# A nanobody against an antitoxin toxin-binding domain

Target, a cyanobacterial antitoxin Xre/MbcA/ParS-like toxin-binding domain-containing protein: MVLLKAVRRAGEELGLKPQEIDQAIGKRARYSSSERLPKGNNRNFVRQMKVQIQSSMDPHTQQMMIASVLRLHRSLSALVGGDITLMRHWMATANRHTGGVPREQLQDPGQLVKLVQYLDAMRGRP

Starting nanobody: QVQLVESGGGLVQPGGSLRLSCVDSRSIAIASDMNWYRQAPGKERELVAALTIDGRTDYADSVKGRFTISRDNAKNTVYLQMRDLKPEDTAVYYCNLGLLGSVDSLPWGQGTQVTVSS

Predicted starting complex, target first:
């Protein structure tokens, strides 16, 4: 509960909408795909299947995502001296070294780990 | 708000040298790719020299061997040392940075004029 409030606050400072943070940590249902259902002769109907992803993320992965977002926020803040405008710029801007837009990469566990590793490596430079 | 201030330009004869400076008022350049660009009248801005976060340098072919990019972290300053200047090097020179590898540069400064003529 305390970590959930902390990660939502961190996400706000990173420029994420509340739904983006909740989706990343498995607290928001995600509408996946429109899947075609078997159809009768008279139906040309594409059914939107809402895939409820609420709690679909296993607890270990969820804890890892929360910890990683908090670590990303801390490392990025340290690198830019707490400047929220610079943090949001970095999150929203395509990045040659991470290979994508950090705000989008955050949604994928593997890419989020790489973002954290990248920022931590930058903090370790003399 | 990050601002980069270029200086060190001037009028110089062919074969001469100048050292341009770029001061980073927010001290974030150590965590950034640093770039020097130039723009001659009527031409597009072109990359001249780059210093990546990990310390690698790269240069436009037209200046390779004559220009050197470097950084002094204690002074929050990035330099472009220009030697053996030629009339073709006449341009306004700009520095810019890519914060932590971001591809979009922060806002351009005013630049510093370099004029090479006899």
């Amino acid at each position: 509960m305390v970590l959930l409030k902390a990660v939502r606050r961190a996400g706000e400072e990173l420029g994420l909408k509340p739904q983006e943070i909740d989706q990343a940590i498995g607290k928001r249902a995600r509408y996946s795909s429109s899947e075609r259902l078997p159809k009768g002769n008279n139906r040309n109907f594409v059914r939107q299947m809402k895939v409820q992803i609420q709690s679909s993320m296993d607890p270990h992965t969820q804890q890892m995502m929360i910890a990683s977002v908090l670590r990303l926020h801390r490392s990025l803040s340290a690198l830019v001296g707490g400047d929220i405008t610079l943090m949001r710029h970095w999150m929203a801007t395509a990045n040659r070294h991470t290979g994508g837009v950090p705000r989008e990469q955050l949604q994928d566990p593997g890419q989020l780990v790489k973002l954290v590793q990248y920022l931590d490596a930058m903090r370790g430079r003399p | 708000q990050v601002q980069l201030v270029e200086s060190g330009g001037g009028l110089v004869q062919p074969g001469g040298s100048l050292r341009l400076s770029c001061v980073d008022s927010r001290s974030i350049a150590i965590a950034s790719d640093m770039n020097w660009y130039r723009q001659a009248p009527g031409k597009e801005r072109e990359l001249v020299a780059a210093l990546t976060i990990d310390g690698r340098t790269d240069y436009a072919d037209s200046v390779k061997g004559r220009f050197t990019i470097s950084r002094d972290n204690a002074k929050n300053t990035v330099y472009l040392q220009m030697r053996d200047l030629k009339p073709e090097d006449t341009a306004v020179y700009y520095c810019n940075l890519g914060l932590l590898g971001s591809v979009d540069s922060l806002p351009w400064g005013q630049g510093t004029q370099v004029t090479v003529s006899s």

The site combines a largely hydrophobic helical patch (target L79, V80, L86, H89, W90, Y118 and M122) with loops carrying target D83, T93 to H97 and R125. The binder's CDR3 loop supplies most of the starting contacts. Numbering is sequential along each chain, not by an antibody scheme.

All structures and binding changes here are computed, with none measured in the lab. Each step mutates the baseline, the best binder so far, and is compared with it.

## The three CDR loops

Step 1. Binder A29, in CDR1, has no steady hold on the target. What does A29V do?

Prediction: Binding is essentially unchanged, and the baseline stays. Valine makes no steady contact either, which probably explains the indifference.

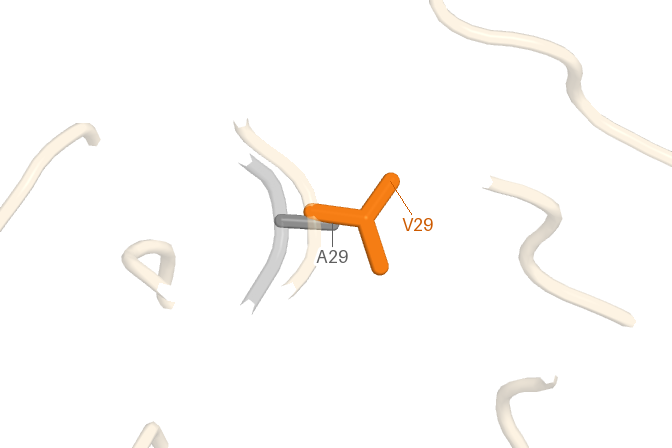
A29V, with no target residue near enough to draw; close-ups show old side chains in gray, new ones in orange and target residues in blue. In every panel, a dashed line is a polar contact in that particular model; the text counts only contacts that most of the models share.

Step 2. In CDR2, I53 rests on target M122, while CDR3's L99 lies against target V80, L86 and W90. What follows from I53N+L99F?

Prediction: The pair is predicted to weaken binding and is dropped. The binder has no reliable placement, so its contacts cannot be read. A polar group beside methionine or a ring in leucine's place could be responsible.

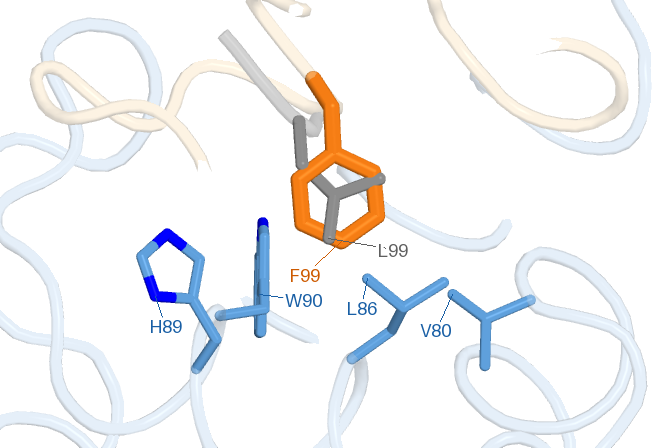
L99F with target V80, L86, H89 and W90.

Step 3. A31 in CDR1 has no steady contact, and D104 in CDR3 leans on target T93. How does A31L+D104S fare?

Prediction: Binding is expected to strengthen, and both mutations join the baseline. L31 reaches target L79, while S104 only grazes target H89 and T93. The added hydrophobic contact is a plausible cause, though removing aspartate's charge may also matter.

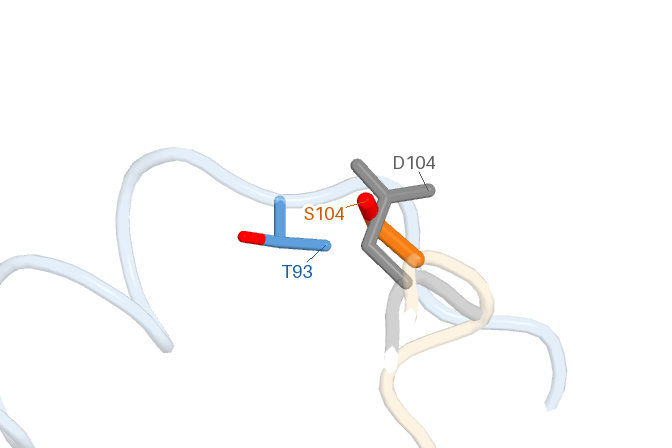
D104S with target T93.

Step 4. Binder I53 now lies against target M122 and R125, with a backbone hydrogen bond to the latter, and L99 touches target L86. What about I53P+L99Y?

Prediction: Weaker binding is predicted, so neither is kept. Y99 meets target V80 and hydrogen-bonds to the backbone of target L79, but P53 hardly reaches its partners and binder L31 loses its contact. The lost packing may outweigh the new bond.

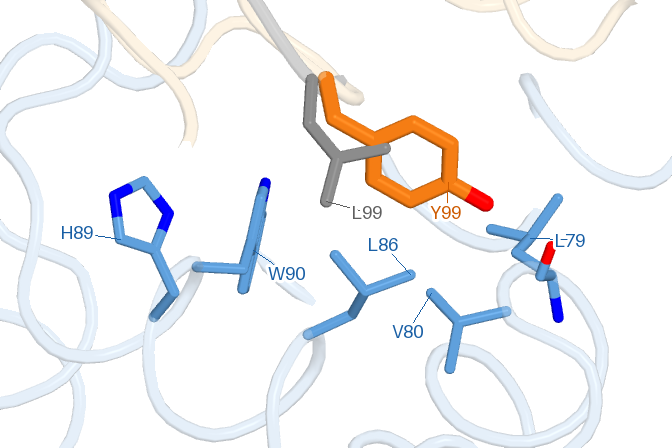
L99Y with target L79, V80, L86, H89 and W90.

## The edges of the interface

Step 5. G98 in CDR3 makes no steady target contact. Does G98K change anything?

Prediction: It is predicted to strengthen binding and is carried forward. K98 has no steady contact either, but the binder gains hydrogen bonds from S102 to target T93 and from the I30 backbone to target R125, plus packing of L100 on target Y118. A salt bridge between binder D33 and target R96 is lost. Replacing flexible glycine may steady the loop, an indirect effect.

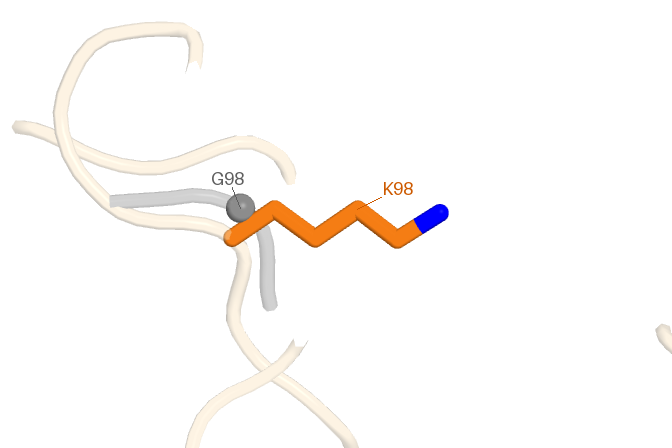
G98K, with no target residue near enough to draw.

Step 6. M34 in CDR1 also lacks a steady target contact. What is the effect of M34L?

Prediction: Computed binding stays about level, and the baseline keeps methionine. Leucine makes no steady contact, and target R96 regains its salt bridge with binder D33 while losing packing with binder V103. The position seems to tolerate either hydrophobic side chain.

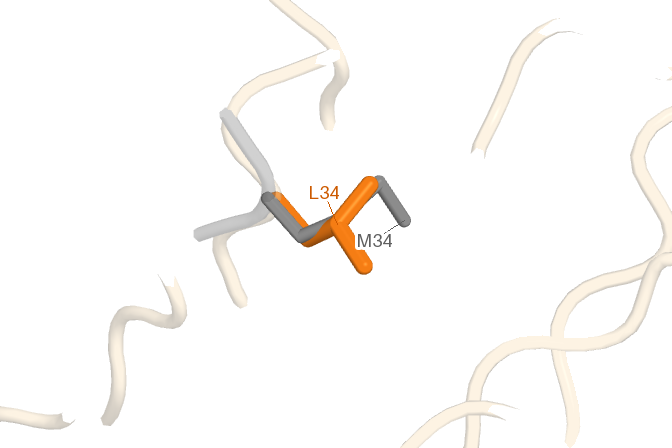
M34L, with no target residue near enough to draw.

Step 7. R26 in CDR1 forms a salt bridge with target D83. How does R26Y compare?

Prediction: The mutation is expected to weaken binding and is set aside. Tyrosine settles against target L86, but being neutral it cannot form the salt bridge. The charge pair is apparently worth more than the added packing.

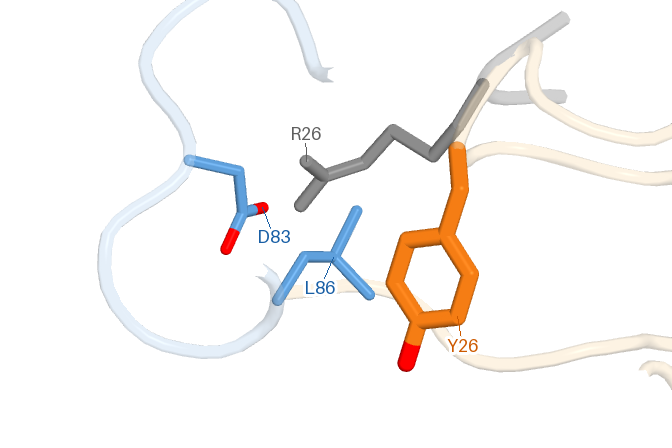
R26Y with target D83 and L86.

Step 8. Binder I53 still contacts target M122 and R125. What happens with I53W?

Prediction: Modelled binding weakens, so isoleucine stays. W53 packs against target H97 and R125 and hydrogen-bonds to H97. However, it gives up target M122, and binder positions 30 and 53 both lose their backbone bonds to target R125. This spot probably suits isoleucine's compact, branched shape better.

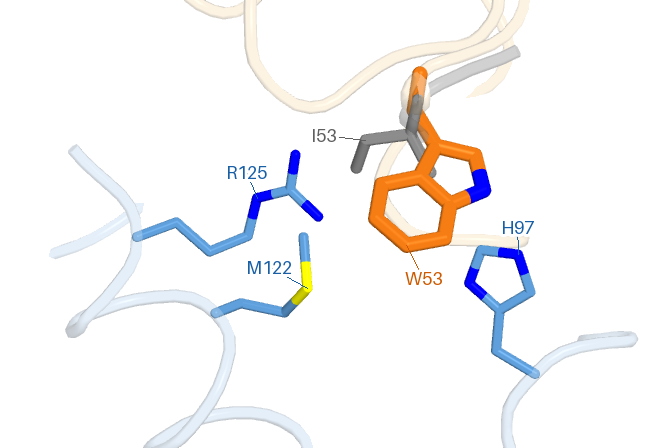
I53W with target H97, M122 and R125.

## CDR3 and the flanking loops

Step 9. Binder L100 nestles among target L79, W90, Y118 and M122, with backbone hydrogen bonds to target W90, N95 and Y118. Binder S104 touches target T93 and makes a backbone bond to target H89. What does L100F+S104N do?

Prediction: A large weakening of binding is predicted, and the pair is discarded. F100 keeps leucine's contacts and adds target L76, V80 and L119, while N104 keeps serine's. Nearby, binder L99 shifts from target V80 to W90, and binder I30 and S102 lose their hydrogen bonds. The ring may crowd the pocket, but the contacts do not clearly explain so large a loss, and N104 may contribute.

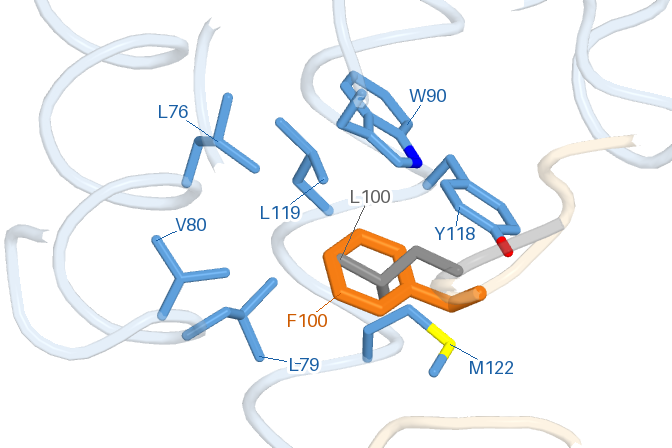
L100F with target L76, L79, V80, W90, Y118, L119 and M122.

Step 10. Binder G101 pairs backbone to backbone with target R96. What comes of G101K?

Prediction: Binding is expected to weaken sharply, and glycine is retained. The binder sits differently on the target, and K101 has no steady contact. The backbone pairing may need a shape, or a closeness, that leaves no room for a side chain.

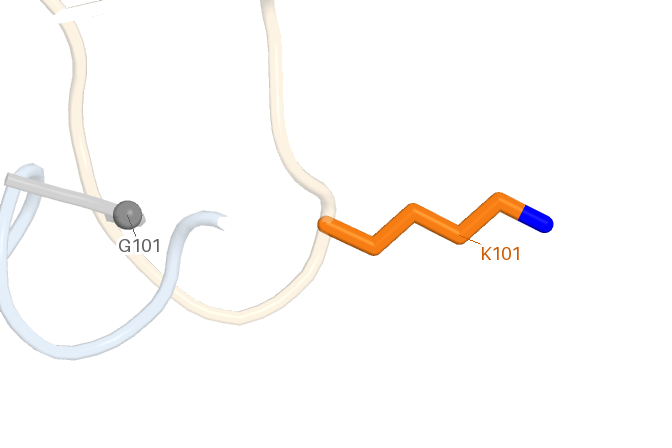
G101K, with the old binder laid onto the new pose and no target residue near enough to draw.

Step 11. Binder I30 and I53 each make a backbone hydrogen bond to target R125, and I53 also packs against it and target M122. How does I30P+I53R perform?

Prediction: These mutations are predicted to weaken binding, leaving the baseline as it is. Both backbone bonds disappear, and P30 has no steady contact. R53 still touches target M122 but brings a positive charge close to target R125. Repulsion is a likely contributor, though proline's share cannot be separated.

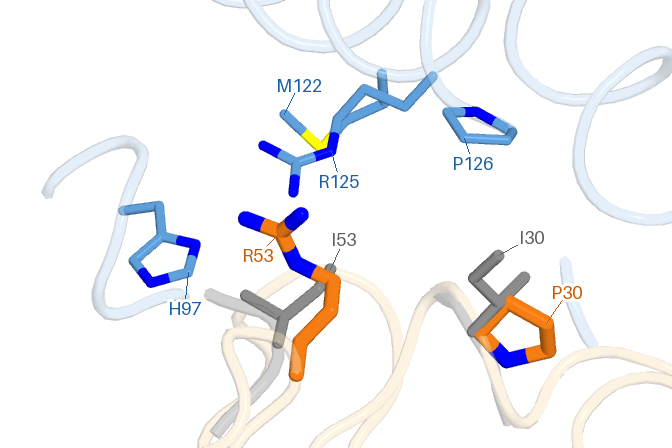
I53R and I30P with target H97, M122, R125 and P126.

Step 12. In the current baseline, binder L99 touches target V80 and L86. What does L99F do alone?

Prediction: The computed result is weaker binding, so leucine remains. F99 extends to target H89 and W90, while binder I30 loses its bond to target R125 and binder V103 slips off target R96. The ring may displace its neighbours, which would fit the setbacks whenever position 99 is aromatic.

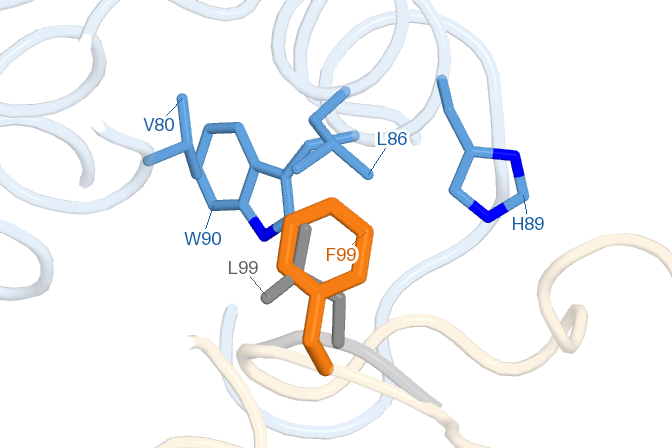
L99F with target V80, L86, H89 and W90.

Step 13. Binder L31 touches target L79, and S102 hydrogen-bonds to target T93. Binder V103 packs against target A94 and R96, pairing its backbone with A94. What about L31I+S102R+V103T?

Prediction: Much weaker binding is predicted, and all three are dropped. No dependable pose emerges. A long arginine or a more polar threonine might disturb the close fit along the target loop, but no single mutation can be blamed.

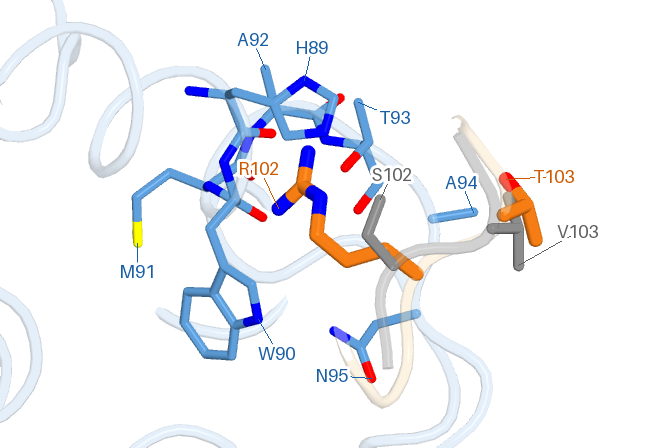
S102R and V103T, laid onto the earlier design's pose, with target H89 to N95.

Step 14. Binder L100 occupies the pocket by target W90, and G101 bonds to the backbone of target R96. What follows from L100W+G101S?

Prediction: The pair is expected to weaken binding greatly and is not kept. The binder's placement is too uncertain to show contacts. Both side chains grow, so crowding is plausible, in line with the other variants at these positions.

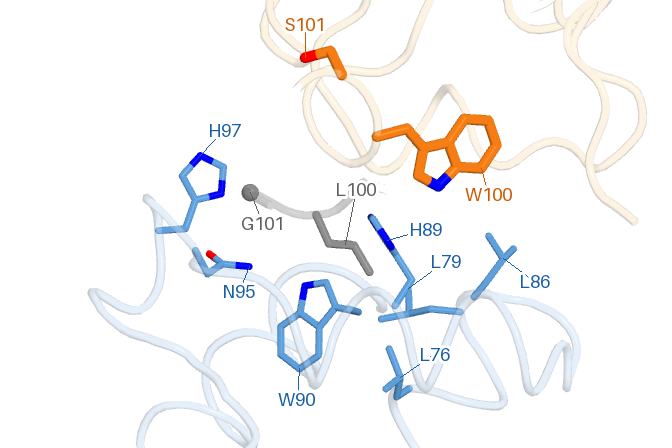
L100W and G101S, laid onto the earlier design's pose, with target L76, L79, L86, H89, W90, N95 and H97.

Step 15. Binder I30 makes a backbone bond to target R125, M34 has no steady contact, and S105 in CDR3 brushes target H89. How does I30S+M34L+S105P fare?

Prediction: Together they are predicted to strengthen binding and become the baseline. S30 only skims target R125, L34 has no steady contact, and P105 still brushes target H89. The bridge from binder D33 to target R96 returns, while binder L100 loses packing on target Y118 and V103 on target R96. These contacts do not explain the gain. Since M34L alone changes little, serine or a loop-stiffening proline may be responsible.

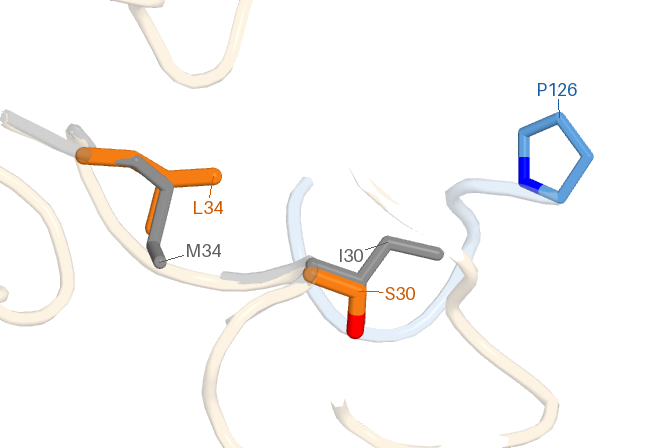
I30S and M34L with target P126.

## The whole interface

The best design carries I30S+A31L+M34L+G98K+D104S+S105P. It has a confidently modelled interface and is predicted to bind far more strongly than the start.

Final nanobody: QVQLVESGGGLVQPGGSLRLSCVDSRSIASLSDLNWYRQAPGKERELVAALTIDGRTDYADSVKGRFTISRDNAKNTVYLQMRDLKPEDTAVYYCNLKLLGSVSPLPWGQGTQVTVSS

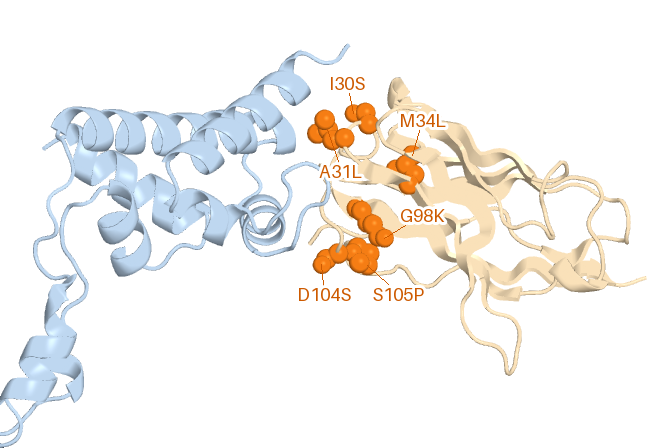
The final complex, with the target in pale blue, the binder in pale orange and side chains that differ from the start as orange spheres.

What the predictions favor is medium-sized aliphatic side chains on the helical patch: binder L99 against target V80, L86 and W90, L100 among target L79, W90 and M122, and I53 against target M122 and R125. Binder L31, I28 and L106 extend this cover over target L79 and L86.

Along the target loop, they favor glycine at binder 101 and valine at 103, pairing backbones with target R96 and A94, with small serines at 102 and 104 by target T93. At the rim, binder R26 complements target D83, and binder D33 pairs with target R96. Lysine at binder 98 is preferred to glycine despite having no steady contact.

The predictions argue against aromatic rings at binder 26, 53 and 99, and against a side chain at 101. On the less direct evidence of combined mutations, they also discourage a ring at binder 100 and a positive charge at 53. On this target, a larger residue that touches more is often predicted to bind less well.